A proline sits on a strand of bacterial 8-oxo-dGTP diphosphatase, flanked by an arginine and a phenylalanine. A 90-residue minibinder is modelled with its second and third helices across this site, which also takes in neighboring strands and part of a helix.

Target sequence: MNESAPRHTGSSIIIHDGRGSVLLFLRDDKKEIPYPGMWDLPGGHVEAGETPYRCIVREMMEEIETDVEGCRPFRRYEFRDRTEHVFEMRLELDLERTTLHEGQLLRWFTRGETERTELAYGFNRVLGEWFEAFSG

Starting binder: MSRKELYEKQAEALKELAEEYLQELKDADADEEVQNLFLTFVEAFQEYLEVVFSKGMDLEEAYELAVDLLKEDKETYLKEAEEKKEAAAQ

All structures and binding effects described here come from computational prediction, not laboratory measurement. Each trial makes one substitution in the incumbent, the best design so far.

## Trial 1: E72D

Binder E72, on helix 3, only grazes target R75. Shortening it to aspartate leaves predicted affinity essentially unchanged, and the incumbent stays. D72 has no steady partner, suggesting that the original contact contributes little.

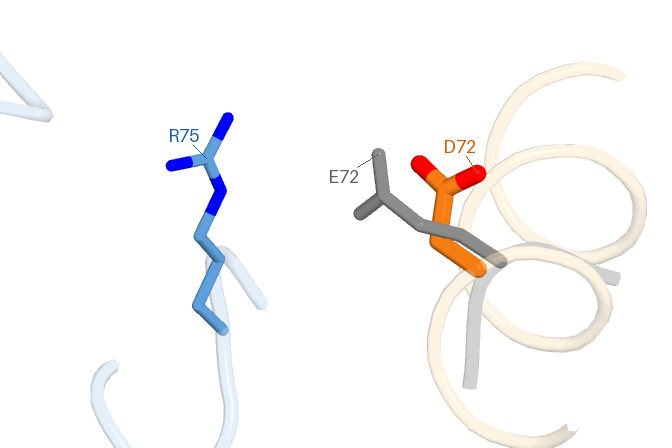
E72D is shown near target R75, with the old side chain in gray, the new one in orange and target residues in blue. Throughout, dashed lines are the polar contacts of just the one model drawn; the text goes by what most predictions agree on, which may be fewer bonds.

## Trial 2: F45L

Binder F45, on helix 2, rests against the strand proline, target P73. With leucine in its place, predicted affinity increases sharply, and the variant becomes the incumbent. L45 still touches P73, while binder A44, L69 and D73 gain packing against target P52, P73 and R76, respectively. The smaller hydrophobic side chain probably lets both helices settle more snugly.

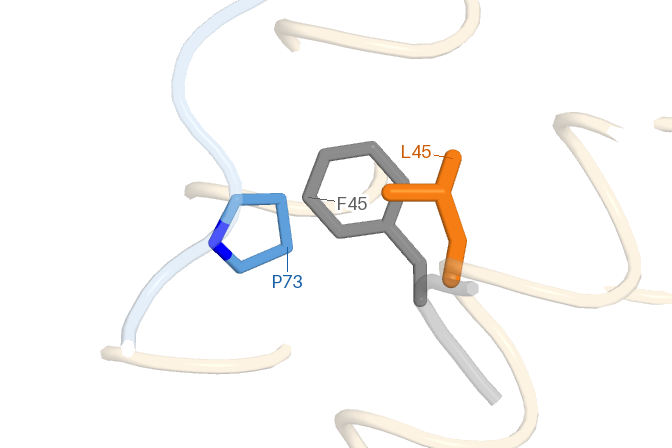
F45L is shown with target P73.

## Trial 3: V51N

Binder V51, on helix 2, lies against target Y53 and E69. Asparagine here is computed to be strongly unfavorable, so valine stays. The binder shifts, N51 only brushes target R72 and F134, and binder L37, F41 and A44 lose their respective contacts with T83, R76 and P52. A polar amide seems a poor replacement for the nonpolar surface that helps seat this helix.

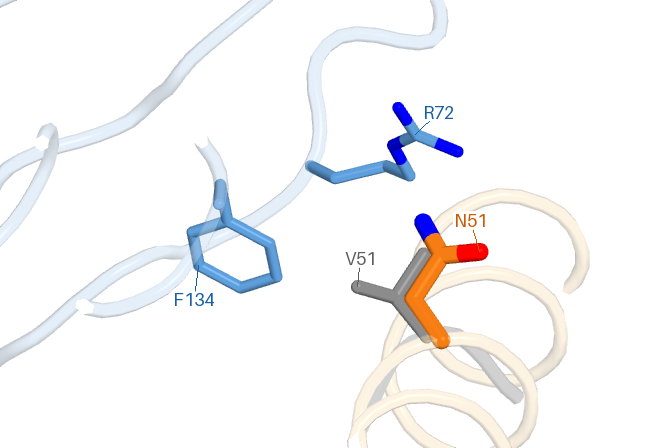
V51N is shown with target R72 and F134, with the old binder superimposed on the new pose.

## Trial 4: E61R

Binder E61, on helix 3, forms a salt bridge with target R72. When arginine reverses its charge, predicted affinity decreases steeply, and the substitution is dropped. R61 puts a positive charge close to R72, so repulsion likely replaces attraction.

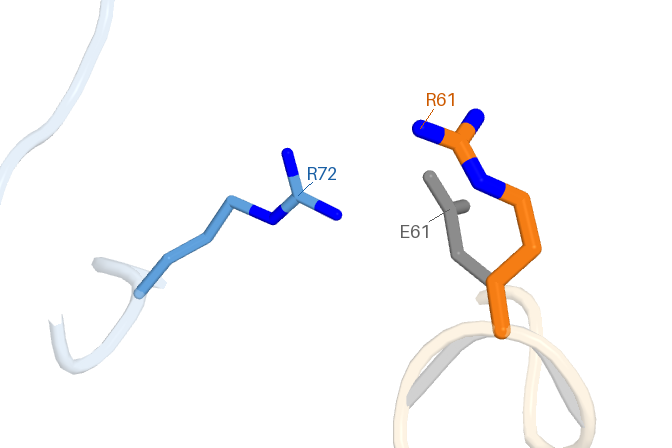
E61R is shown with target R72.

## Trial 5: S54R

Binder S54, late in helix 2, has no steady contact with the target. Arginine is computed to be favorable and is carried forward. The binder's new R54 forms a salt bridge with target E69, although it also approaches the target's own R54. The added attraction apparently outweighs the nearby like charge.

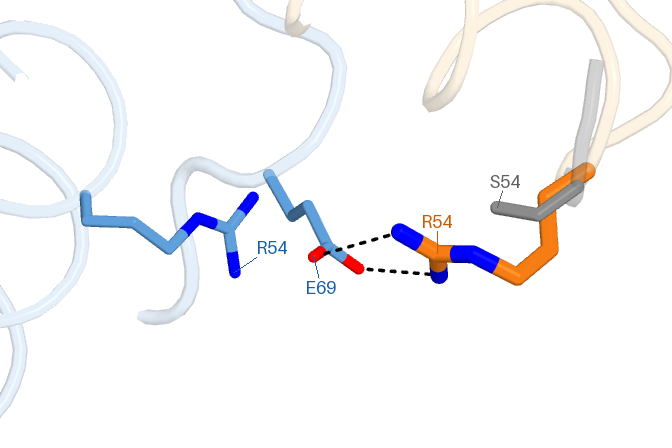
Binder substitution S54R is shown with target R54 and E69.

## Trial 6: E47Y

Binder E47, on helix 2, hydrogen-bonds to target T51, lies against target Y53 and R54, and forms a salt bridge with that arginine. Predicted affinity decreases greatly with tyrosine, and the incumbent stands. Y47 keeps the packing but makes neither polar interaction, and binder Y48 loses touch with target C71 and R72. A new salt bridge between binder E33 and target R7 does not appear to make up for these losses.

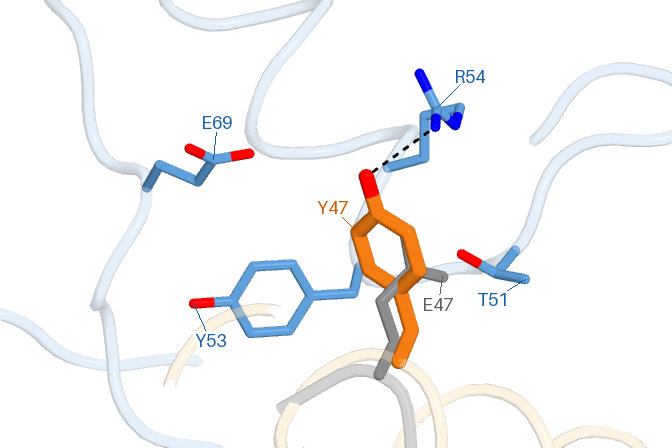
E47Y is shown with target T51, Y53, R54 and E69.

## Trial 7: A44V

Binder A44, in the middle of helix 2, touches target P52. Valine increases predicted affinity and joins the incumbent. V44 reaches target P73 and F87 as well as P52, though binder D73 stops packing against R76. The two extra methyl groups probably fill hydrophobic space that alanine leaves open.

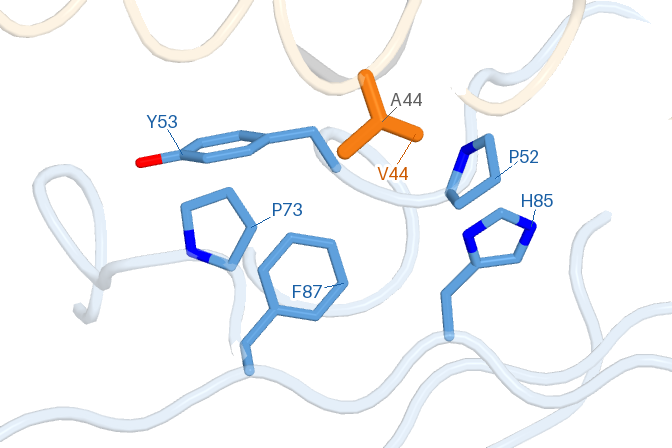
A44V is shown with target P52, Y53, P73, H85 and F87.

## Trial 8: T40M

Binder T40, a turn earlier on helix 2, also touches target P52. Methionine is computed to be about neutral, so threonine remains. M40 contacts both P52 and H85 on the target, but the added packing brings no clear benefit, perhaps because holding a flexible side chain still has its own cost.

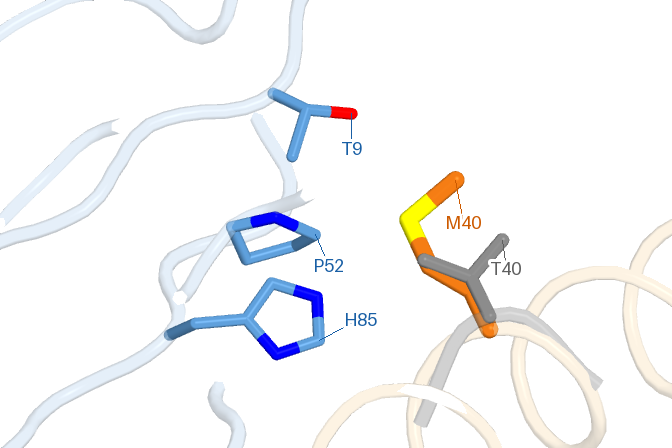
T40M is shown with target T9, P52 and H85.

## Trial 9: E72Y

In the current incumbent, binder E72 forms a salt bridge with target R75. With tyrosine there, predicted affinity holds about level, and E72 is kept. Y72 lies against R75 and hydrogen-bonds to it, which may simply exchange one modest interaction for another.

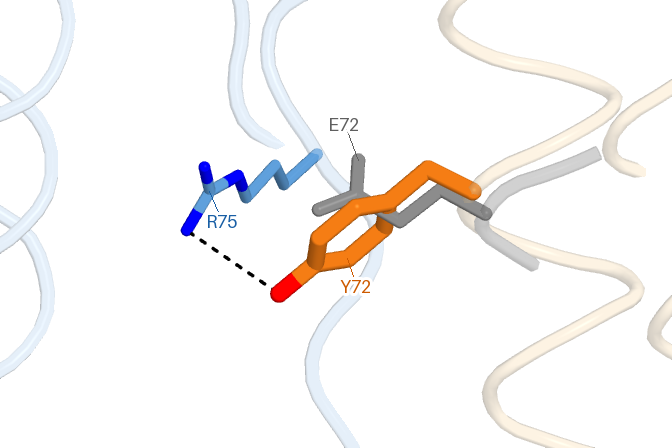
E72Y is shown with target R75.

## Trial 10: E72H

Histidine now replaces binder E72, the salt-bridge partner of target R75. The computed effect is negligible, and the incumbent stays. H72 touches R75 without a salt bridge or hydrogen bond. Since aspartate, tyrosine and histidine all perform much like glutamate, this position seems to depend on neither charge nor a particular shape.

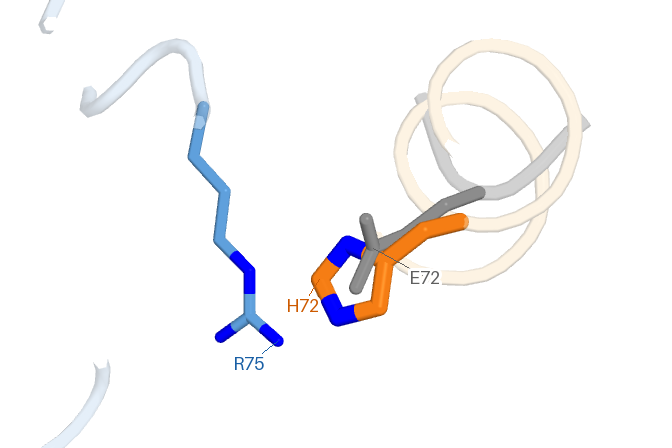
E72H is shown with target R75.

## Trial 11: Q46E

Binder Q46 sits on helix 2 without a steady target partner. Changing its amide to a carboxylate makes no appreciable difference to predicted affinity, and glutamine is retained. E46 also has no lasting contact, which probably explains why the added charge is tolerated.

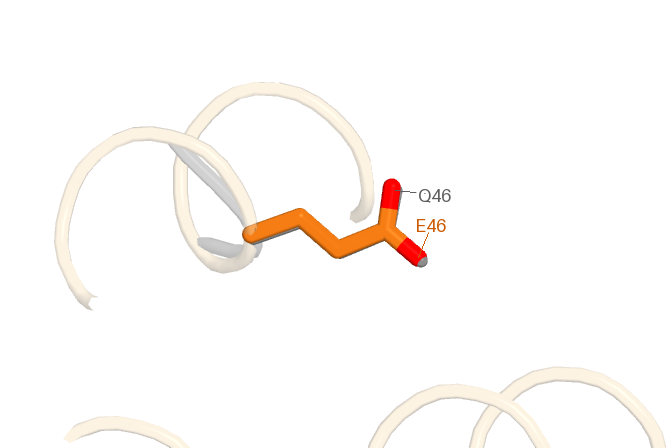
Q46E is shown with no target residue near enough to draw.

## Trial 12: L65N

Binder L65, on helix 3, leans against target R72. Asparagine is computed to be roughly neutral and is not adopted. N65 still touches R72, while binder E61 loses its salt bridge to that residue. This hints that the large penalty for E61R owes more to repulsion than to the missing bridge.

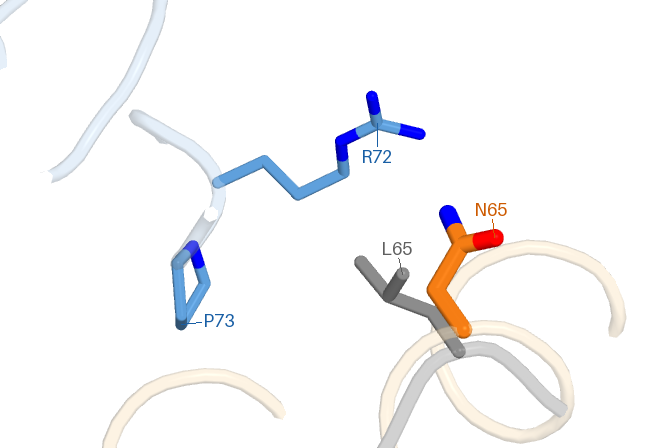
L65N is shown with target R72 and P73.

## Trial 13: E47K

Lysine replaces binder E47, which has a hydrogen bond to target T51, packing with target Y53 and R54, and a salt bridge to the latter. Predicted affinity decreases, so glutamate stays. K47 makes no steady target contact. Binder L37 also loses target T83, binder E61 loses its bridge to R72, and the two chains' R54 side chains are no longer close. Together with E47Y, this suggests that the position needs a carboxylate to pair with the target's hydroxyl and guanidinium groups.

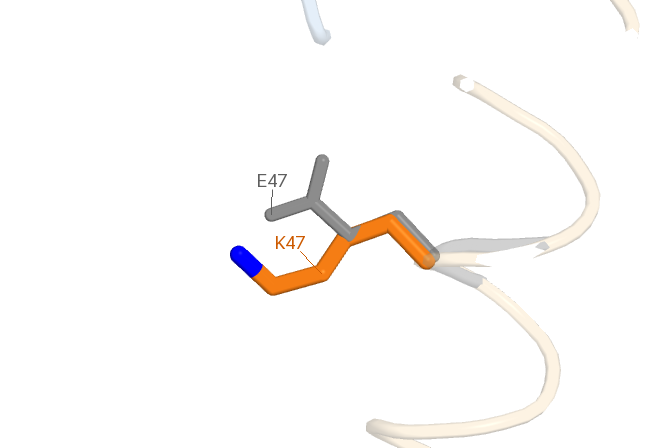
E47K is shown with the old binder superimposed on the new pose and no target residue near enough to draw.

## Trial 14: Y77S

Binder Y77, on helix 3, lies against target R76 and hydrogen-bonds to both R76 and E78. Trimming it to serine increases predicted affinity, giving a new incumbent. S77 keeps only the hydrogen bond to R76. Binder L37 gains packing against target E78, and binder E80 forms a salt bridge with R76 despite nearing the like-charged E78. Removing the ring may give these neighbors room to engage.

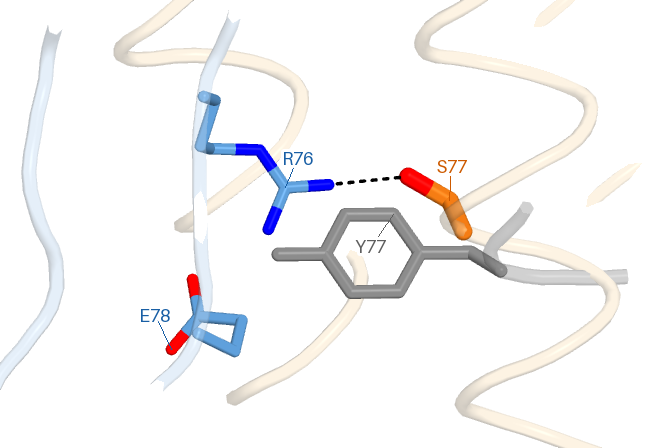
Y77S is shown with target R76 and E78.

## Trial 15: L69F

Binder L69, on helix 3, contacts target P73. The bulkier phenylalanine is computed to be unfavorable, and leucine is kept. F69 meets target F74 instead, so the ring may fit poorly beside the proline and settle for a less useful contact.

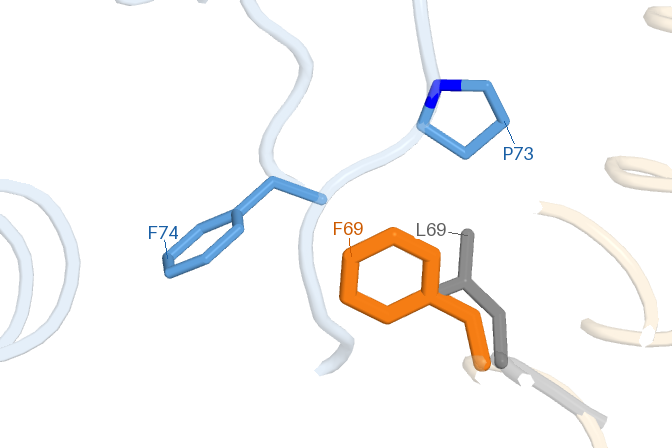
L69F is shown with target P73 and F74.

## Trial 16: L45F

Binder L45, which touches target P73, returns to its starting phenylalanine. Predicted affinity decreases, and the incumbent holds. F45 keeps the proline contact, but binder L69 loses its own. This mirrors trial 2 and supports the inference that a ring at position 45 keeps L69 away from P73.

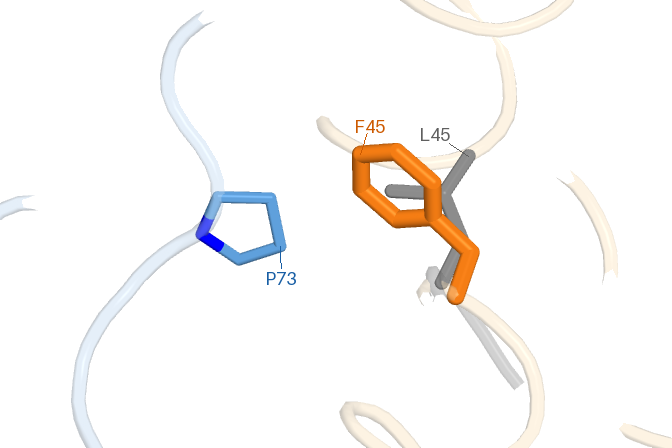
L45F is shown with target P73.

## What the predictions favor

The best design overall carries F45L, S54R, A44V and Y77S. Its predicted affinity is far higher than that of the starting binder, and its interface is modelled with confidence.

Final binder: MSRKELYEKQAEALKELAEEYLQELKDADADEEVQNLFLTFVEVLQEYLEVVFRKGMDLEEAYELAVDLLKEDKETSLKEAEEKKEAAAQ

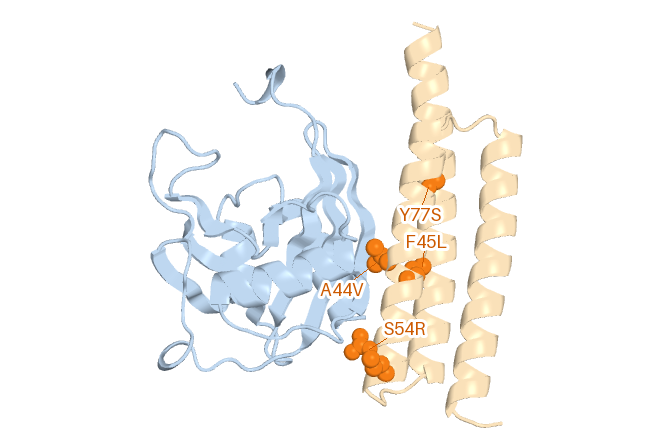
The final complex is shown with the target in pale blue, the binder in pale orange and the side chains that differ from the start as orange spheres.

The predictions favor closely fitted aliphatic side chains around target P52, P73 and F87: valine at binder position 44 and leucines at 45 and 69. Binder V51 appears to steady the pose at target Y53 and E69. Binder L37, F41 and Y48 extend the packing, though no trial tests them.

Around this core, the favored binder charges complement the target: E47 faces target T51 and R54, and binder R54 reaches target E69. At binder position 77, serine is preferred to tyrosine beside target R76. Binder positions 40, 46, 65 and 72 tolerate the substitutions tried without clear gain. The choices the predictions disfavor are phenylalanine at binder position 45 or 69, polar asparagine at 51, loss of the carboxylate at 47, and a positive charge at 61 next to target R72.